Researcher: The target is a DUF3227 domain-containing protein from unclassified Candidatus Bathyarchaeota: MSEKQTNQKKKLGDASLNEAKKKFNELLVESILEGLDFGEVVLRFLELKSQVKRDSIAEKPELFVEKLEDLLGVWMADIFEERILRILCGKLGIEYSVIDALTFSNAVKKSLKEYLKTCQNGT

The starting nanobody, numbered sequentially, is: QLQLVESGGGLVQAGGSMRLSCAASRNIGIDVMGWHRQAPGKQRELVAKINGSRKKYADSVKGRFTISRDNTKNTVYLQMNSLKVEDTAVYYCAAFSASLLVPYWGQGTQVTVSS

Computed backbone of the complex, before any changes:
């Protein structure tokens, strides 16, 4: 394959990848809103007080966890993290067992990798 | 009534290892178990917690401590390796569920690491 053809495939793949990442983040935000009691209120507080950006939570899941724990304490946050991940797995069509041993942040990252595989294969 | 009983503490030399155990009297409704510690003059801090297969550690113990849980025995364990004098504290077992407002705490077990 020529270098020019390889670069054109890479460009097209990058645009499709960005759209898939954006959709994944939307599914993650939906999962957060469904998994938290008063989820919209919680996310709004995190946006206003903690620099959590709703449109990029999947890019910085560690920040979301840190600020959720600051707000709710580590014990209650853990319960909500599990709820969020179970809902996310349901929306993605993956088994919770694929990510059930991971931290929230690593579970989000692995879920993204699994989601991107389905998007590249023509879902 | 839920009771948590810690065991396994004591005196150990720096660089040594120790395993803490915590048995819960009941299994129903416990989602998260873990360990906090309190050194003299300091606030109680999270050491490790486990929810199902998901584990979380304080930065100060990552790579040295391992939390595990045996649901058939309603018991959580903390394997502590490469112990440092700074790990000296009273270690408290805790259990938490979505139906609780606050964690249940054990009575604590002393871990003393000598140089």
């Amino acid at each position: 394959m020529s270098e020019k053809q390889t670069n054109q495939k890479k460009k097209l793949g990058d645009a499709s990848l960005n759209e898939a990442k954006k959709k994944f983040n939307e599914l993650l935000v939906e999962s957060i809103l469904e998994g938290l009691d008063f989820g919209e209120v919680v996310l709004r507080f995190l946006e206003l007080k903690s620099q959590v950006k709703r449109d990029s939570i999947a890019e910085k899941p560690e920040l979301f966890v840190e600020k959720l724990e600051d707000l709710l304490g580590v014990w209650m946050a853990d319960i909500f993290e599990e709820r969020i991940l179970r809902i996310l797995c349901g929306k993605l069509g993956i088994e919770y067992s694929v990510i059930d041993a991971l931290t929230f942040s690593n579970a989000v990252k692995k879920s993204l990798k699994e989601y991107l595989k389905t998007c590249q294969n023509g879902t | 009534q839920l009771q948590l009983v810690e065991s396994g503490g004591g005196l150990v030399q720096a660089g040594g290892s120790m395993r803490l155990s915590c048995a819960a009297s009941r299994n129903i409704g416990i989602d998260v178990m873990g360990w906090h510690r309190q050194a003299p003059g300091k606030q109680r801090e999270l050491v490790a917690k486990i929810n199902g297969s998901r584990k979380k550690y304080a930065d100060s113990v990552k790579g040295r401590f391992t939390i595990s849980r045996d649901n058939t025995k309603n018991t959580v364990y903390l394997q502590m390796n490469s112990l440092k004098v700074e790990d000296t504290a009273v270690y408290y077992c805790a259990a938490f569920s979505a139906s609780l407002l606050v964690p249940y705490w054990g009575q604590g077990t002393q871990v003393t690491v000598s140089s």

Modeller: All structures and outcomes here are predictions, not measurements, and real binding may differ.

Researcher: What is the verdict on the binder replacements Lys56 to Arg and Ala94 to Trp?

Modeller: Detrimental, by prediction. Lys56 forms a salt bridge with target Glu69, and Ala94 sits against target Trp75. The variant has no reliable pose. Arginine keeps the charge, so crowding by the new tryptophan is the likelier cause, though neither replacement is isolated.

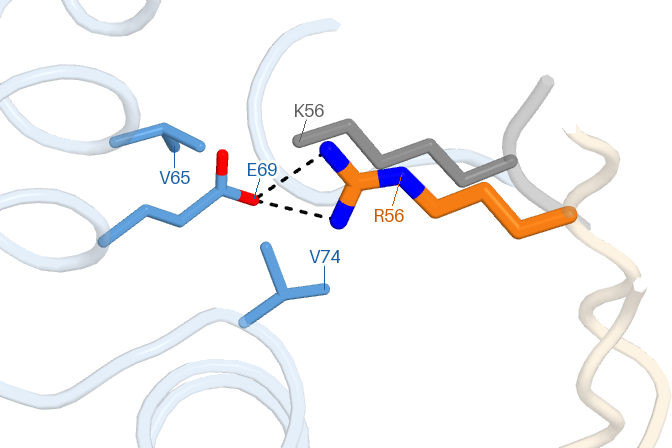
Lys56 to Arg, with the old side chain gray, the new one orange, and target Val65, Glu69 and Val74 blue. The close-ups each come from a single predicted structure, whose polar contacts are dashed; the text counts only contacts that most of the models share.

Researcher: What's the binding outcome of Val32 to Tyr?

Modeller: A predicted reduction. This CDR1 valine rests against Trp75 and Asp78 on a target helix. With tyrosine, the binder's placement becomes uncertain, suggesting too little room for the ring.

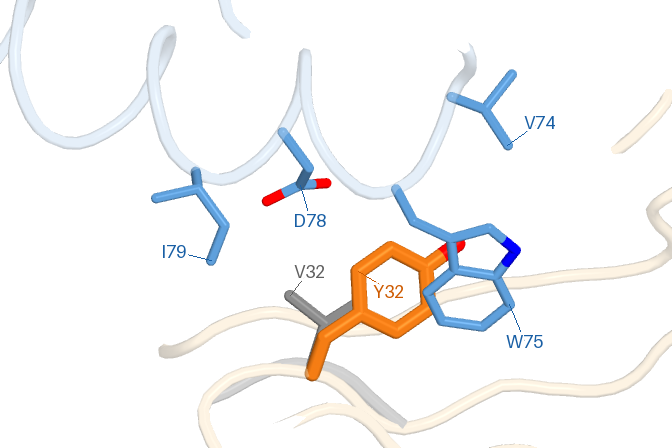
Val32 to Tyr, overlaid on the earlier pose near target Trp75 and Asp78.

Researcher: Would Phe96 to Val tighten or loosen the grip on the target?

Modeller: Tighten it greatly, in the prediction, and this becomes the baseline. Both side chains reach from CDR3 to target Trp75, Met76 and Ile79. Binder Leu46 now meets target Val74 and Trp75, while binder Pro103 leaves Trp75. The smaller valine may let the surfaces settle together better, despite bringing binder Asp31 near the similarly charged target Glu82.

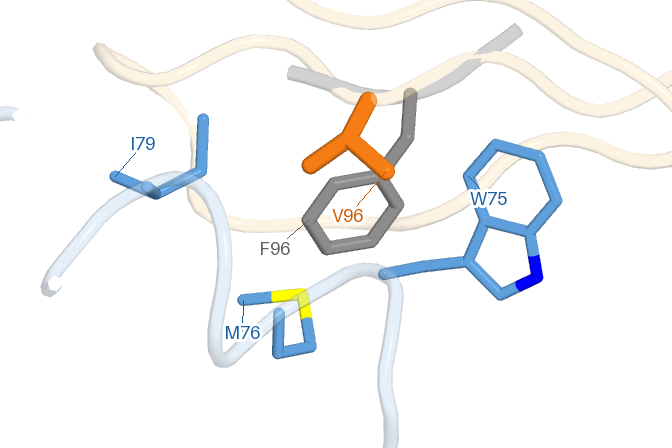
Phe96 to Val beside target Trp75, Met76 and Ile79.

Researcher: Where does the variant with Arg54 to Ser and Val102 to Ile land relative to the baseline?

Modeller: Far below it in predicted binding, with no dependable pose. Arg54, in CDR2, forms a salt bridge with target Asp78, hydrogen bonds to its backbone, and lies along the target's Ala101, Leu102 and Thr103. Binder Val102 only grazes target Met76, so losing the arginine looks more serious.

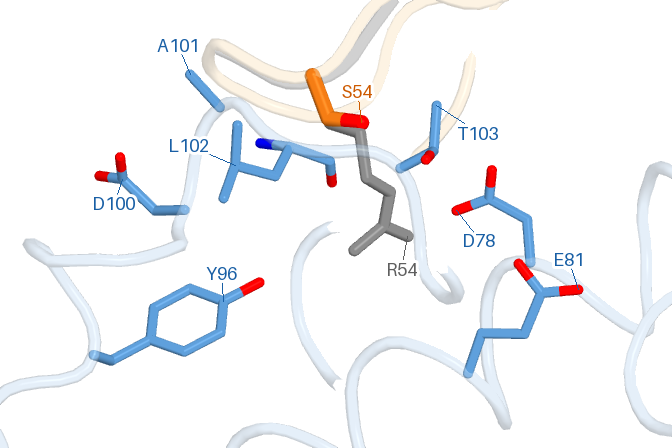
Arg54 to Ser, overlaid on the earlier pose near target Asp78, Ala101 and Leu102.

Researcher: If the baseline acquires only Arg54 to Ser, which way does binding move?

Modeller: Sharply downward, the prediction says. The pose is again unresolved, so this replacement is damaging by itself. Serine has neither the charge to pair with target Asp78 nor, presumably, the length to reach the nearby target loop.

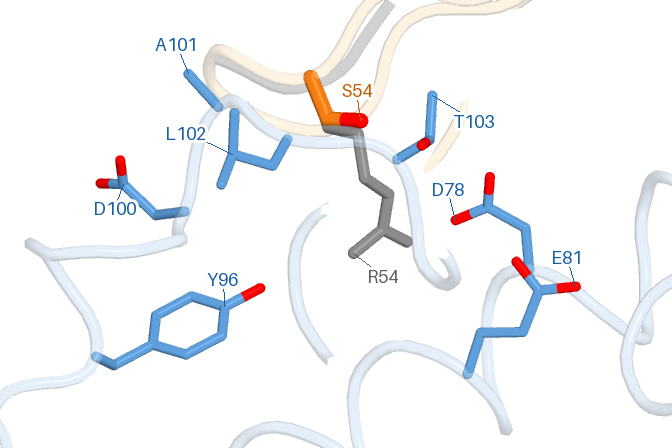
Arg54 to Ser alone, overlaid on the earlier pose near target Asp78, Leu102 and Thr103.

Researcher: Verdict on Asn51 to Lys with Val96 to Tyr?

Modeller: Predicted to be strongly detrimental. Asn51, in CDR2, hydrogen bonds to target Asp78 and Glu82, and Val96 fills the patch around target Trp75. No convincing complex emerges. Lysine may overshoot those hydrogen bonds, or tyrosine may overfill the patch.

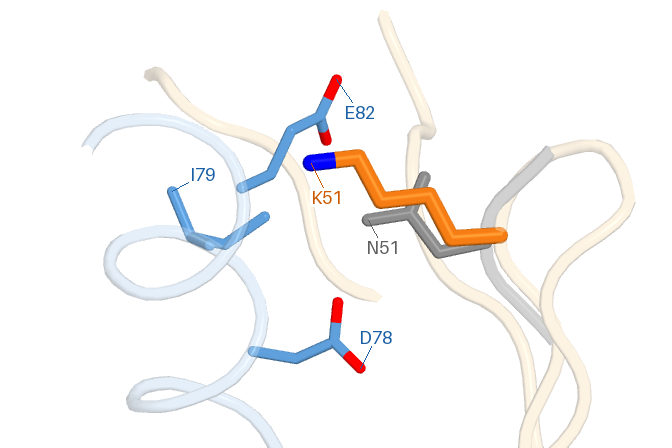
Asn51 to Lys, overlaid on the earlier pose near target Asp78, Ile79 and Glu82.

Researcher: What happens to binding with Lys49 to Ala and Ala98 to Ser?

Modeller: A large computed reduction, with no trustworthy pose. Lys49, in CDR2, lies across target Val74 and Trp75 and pairs with Asp78; Ala98, in CDR3, touches target Ile79. Removing a salt bridge and making a hydrophobic contact polar could both contribute.

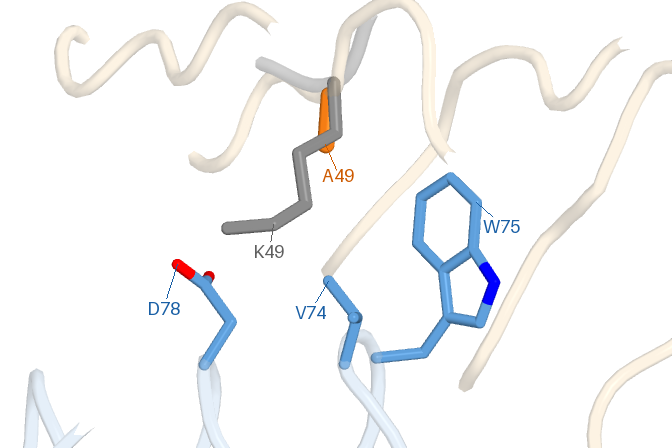
Lys49 to Ala beside target Val74, Trp75 and Asp78.

Researcher: Would Ala98 to Ile with Pro103 to Val tighten or loosen the grip?

Modeller: Loosen it greatly, as modelled. In the baseline these CDR3 residues touch target Ile79 and Met76 respectively. The variant cannot be placed with confidence. Both replacements are hydrophobic, so their branched shapes or an altered loop conformation may be the trouble.

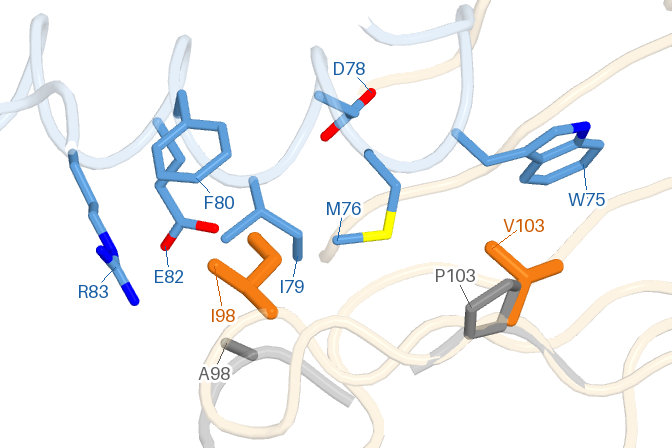
Ala98 to Ile and Pro103 to Val, overlaid on the earlier pose near target Met76 and Ile79.

Researcher: Where does Lys49 to Asp with Val96 to Trp land?

Modeller: Far below the baseline in the predictions, without a settled pose. An acid replaces the lysine that pairs with target Asp78, probably turning attraction into repulsion. Tryptophan also adds bulk where valine fits against target Trp75, Met76 and Ile79. Either could be responsible.

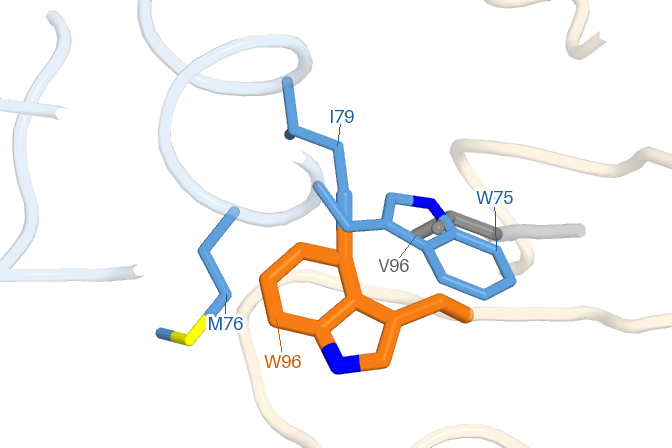
Val96 to Trp beside target Trp75, Met76 and Ile79.

Researcher: Suppose the baseline acquires Lys56 to Asn and Pro103 to Leu. Which way does binding move?

Modeller: Upward, by prediction, and both are carried forward. Asn56 gives up the salt bridge to target Glu69 and only brushes target Asp78 and Thr103. Leu103 contacts target Trp75, whereas proline touches Met76. Binder Asp31 is no longer close to target Glu82, although binder Arg54 loses its hydrogen bond to the Asp78 backbone. Better covering of Trp75 may outweigh the losses, but the two effects cannot be separated.

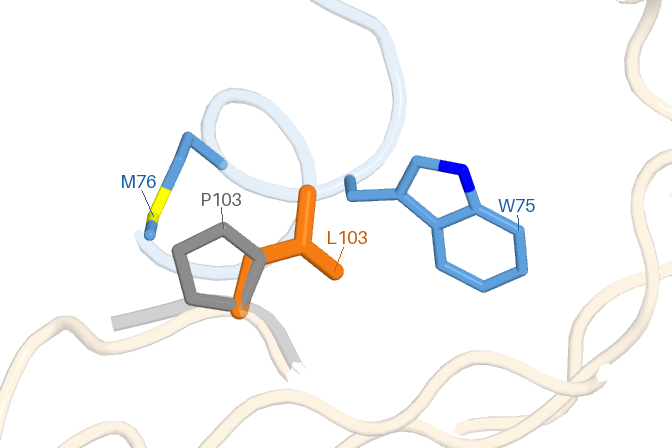
Pro103 to Leu beside target Trp75 and Met76.

Researcher: Verdict on Ser53 to Thr with Leu103 to Tyr?

Modeller: Strongly detrimental in the model. Ser53, in CDR2, sits against target Asp100 and Ala101, and Leu103 against target Trp75. Both replacements add bulk that may not fit, but there is no reliable pose to confirm that.

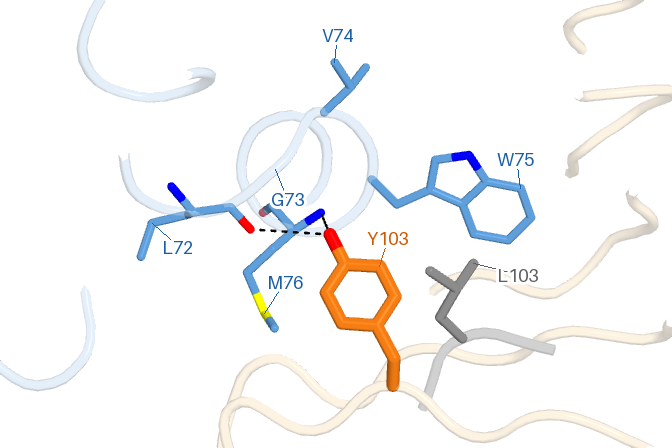
Leu103 to Tyr beside target Val74, Trp75 and Met76.

Researcher: What's the binding outcome of Val96 to Leu?

Modeller: An expected reduction. Leucine keeps valine's contacts with target Trp75 and Ile79 and adds Met76, and binder Arg54 regains its bond to the Asp78 backbone. However, binder Val32, Leu46 and Trp105 lose contact with target Asp78, Val74 and Trp75 respectively. One extra carbon seems to gain a local contact at the expense of the surrounding fit.

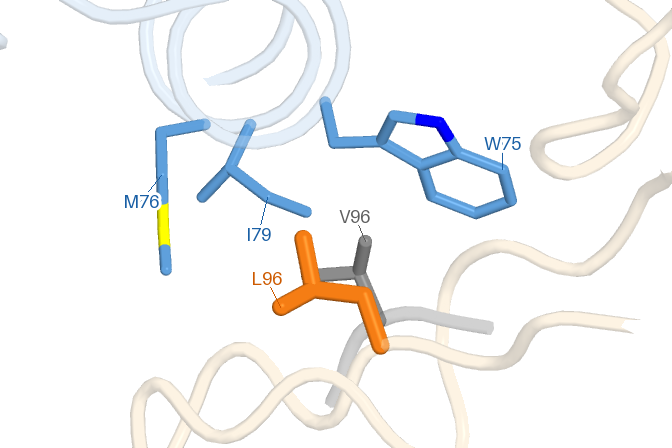
Val96 to Leu beside target Trp75, Met76 and Ile79.

Researcher: Would Val96 to Phe with Leu101 to Asn tighten or loosen the grip?

Modeller: Loosen it, according to the prediction. Phenylalanine adds contact with target Met76, while CDR3 position 101 shifts from target Phe80 to Met76. Binder Arg54 trades a hydrogen bond to target Tyr96 for a salt bridge with Glu81. In the framework, His36 loses its hydrogen bond to target Trp75 and Leu46 leaves target Val74. Poorer seating or the lost Phe80 contact could explain the drop.

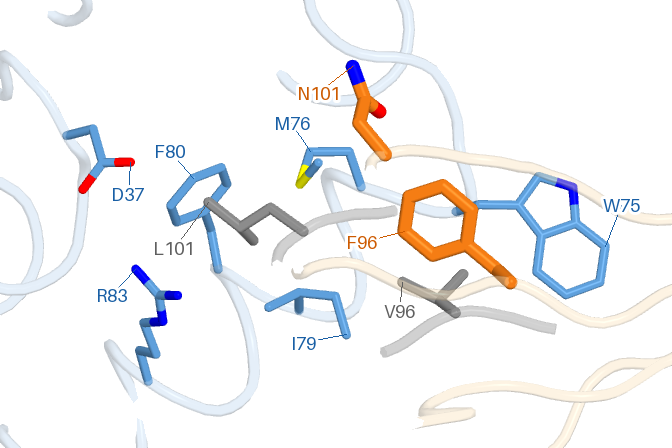
Val96 to Phe and Leu101 to Asn beside target Trp75, Met76 and Phe80.

Researcher: Where does Val96 to Lys with Leu101 to Thr land?

Modeller: Far below the baseline, as computed. Lysine reaches target Trp75, Met76 and Ile79, but a charge in that hydrophobic patch is probably costly. Threonine leaves target Phe80 and finds no consistent partner. The hydrogen bond from binder His36 to Trp75 also disappears, as does binder Ala98's contact with Ile79.

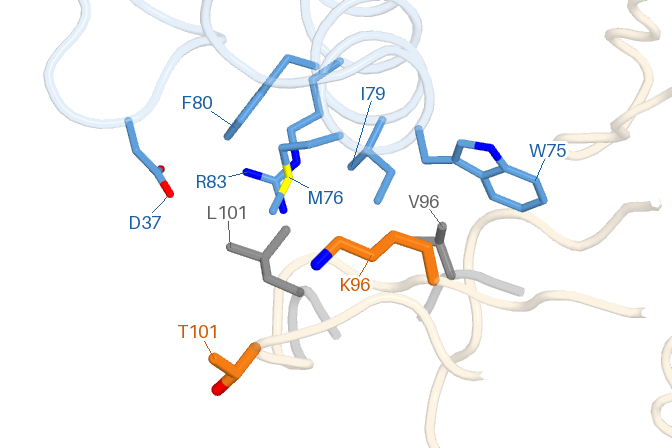
Val96 to Lys and Leu101 to Thr beside target Trp75, Ile79 and Phe80.

Researcher: If the baseline takes Lys49 to His and Arg54 to Lys, which way does binding go?

Modeller: Steeply downward in the prediction, leaving no clear pose. Both original residues form salt bridges with target Asp78. Histidine is shorter and mostly neutral, while lysine lacks arginine's broad hydrogen-bonding tip, so geometry may matter here as well as charge.

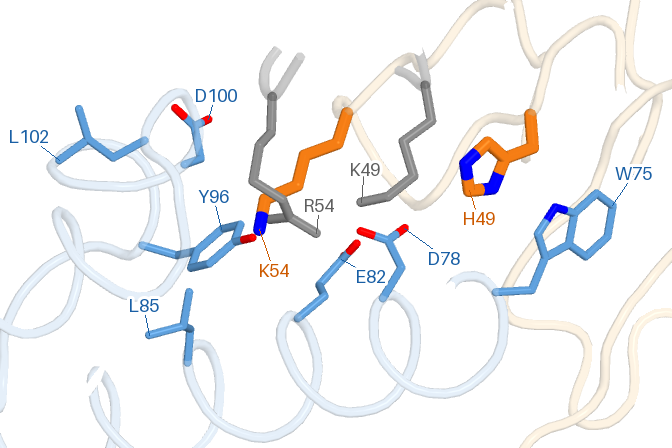
Arg54 to Lys and Lys49 to His beside target Trp75, Asp78 and Tyr96.

Researcher: Verdict on Gly34 to Asp with Leu103 to Ile?

Modeller: Expected to be very detrimental. Gly34, in CDR1, just grazes target Trp75, which Leu103 also contacts. The variant's placement is uncertain. Aspartate may force a charge against the ring, and isoleucine branches closer to the backbone than leucine, which could alter the fit.

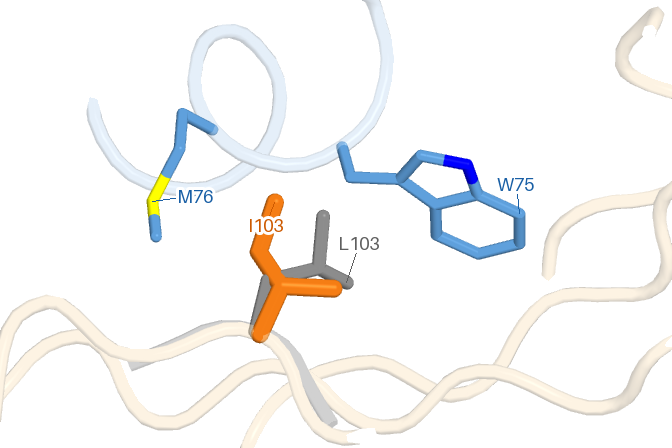
Leu103 to Ile, overlaid on the earlier pose near target Trp75 and Met76.

Researcher: What's the binding outcome of Gly34 to Leu with Leu103 to Tyr?

Modeller: A large predicted reduction, again without a credible pose. Both neighbours of target Trp75 grow and may take up the space its ring needs. Tyr103 also appears in an earlier poor variant, so position 34 cannot be singled out.

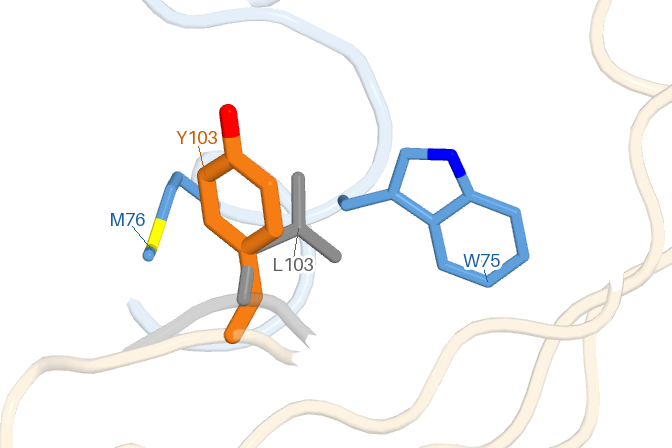
Leu103 to Tyr, overlaid on the earlier pose near target Trp75 and Met76.

Researcher: Would Met33 to Gly with Lys49 to Met tighten or loosen the grip?

Modeller: Loosen it greatly, by prediction. Met49 still touches target Trp75 and Asp78 but loses the salt bridge and the Val74 contact, and binder Val32 leaves Asp78. Position 33 only brushes Trp75 either way. The missing charge is a plausible cause, though glycine could also destabilize CDR1.

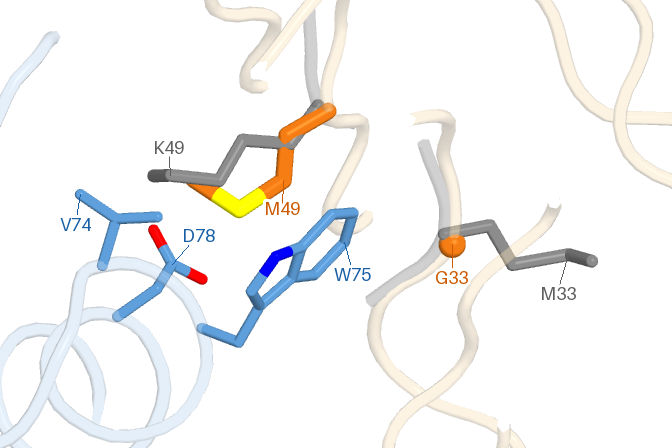
Lys49 to Met and Met33 to Gly beside target Val74, Trp75 and Asp78.

Researcher: Where does Ser53 to Arg with Leu101 to Glu land?

Modeller: Above the baseline in predicted binding, so both are kept. Arg53 retains the contacts with target Asp100 and Ala101 and adds a salt bridge to Asp100. Binder Glu101 still lies against target Phe80 and gains a salt bridge with Arg83. Together these pairs appear to outweigh the glutamate's closeness to target Asp37 and the loss of binder Arg54's hydrogen bond to target Tyr96.

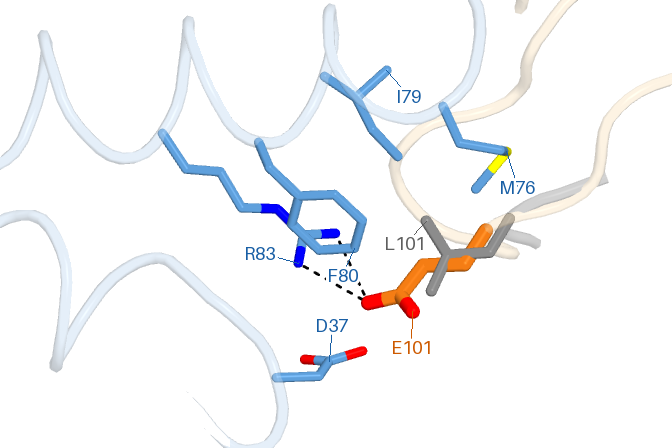
Leu101 to Glu beside target Asp37, Phe80 and Arg83.

Researcher: Which design comes out best overall?

Modeller: The one carrying Ser53 to Arg, Lys56 to Asn, Phe96 to Val, Leu101 to Glu and Pro103 to Leu. It is predicted to bind far better than the start, with a confidently modelled interface: QLQLVESGGGLVQAGGSMRLSCAASRNIGIDVMGWHRQAPGKQRELVAKINGRRKNYADSVKGRFTISRDNTKNTVYLQMNSLKVEDTAVYYCAAVSASLEVLYWGQGTQVTVSS

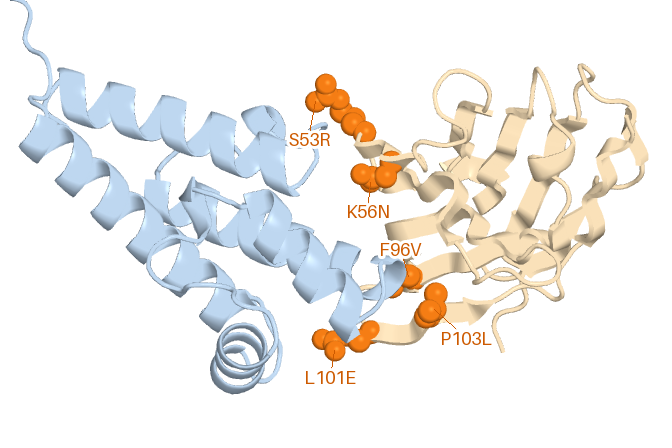
The final complex, with the target pale blue, the binder pale orange and the side chains that differ from the start as orange spheres.

Researcher: What does this target want from a binder?

Modeller: The predictions favor a snug, largely hydrophobic pocket around target Trp75, lined by binder Val32, His36, Leu46, Ala94, Val96, Leu103 and Trp105, with His36 supplying a hydrogen bond. Compact side chains suit it: in single replacements, valine beats phenylalanine and leucine at 96, and tyrosine at 32.

They also favor positive and polar partners for target Asp78: binder Lys49 and Arg54 for salt bridges, and Asn51 for hydrogen bonds to both Asp78 and Glu82. Of these three, only Arg54 is shown to matter on its own. At the edges, binder Arg53 and Glu101, favored as a pair, complement target Asp100 and Arg83, while the salt bridge to target Glu69 appears dispensable.

The predictions argue against removing the positive charges beside Asp78 and against adding bulk or charge around Trp75. That includes large rings at binder positions 94 and 103 and replacing Gly34, though those warnings rest on paired replacements.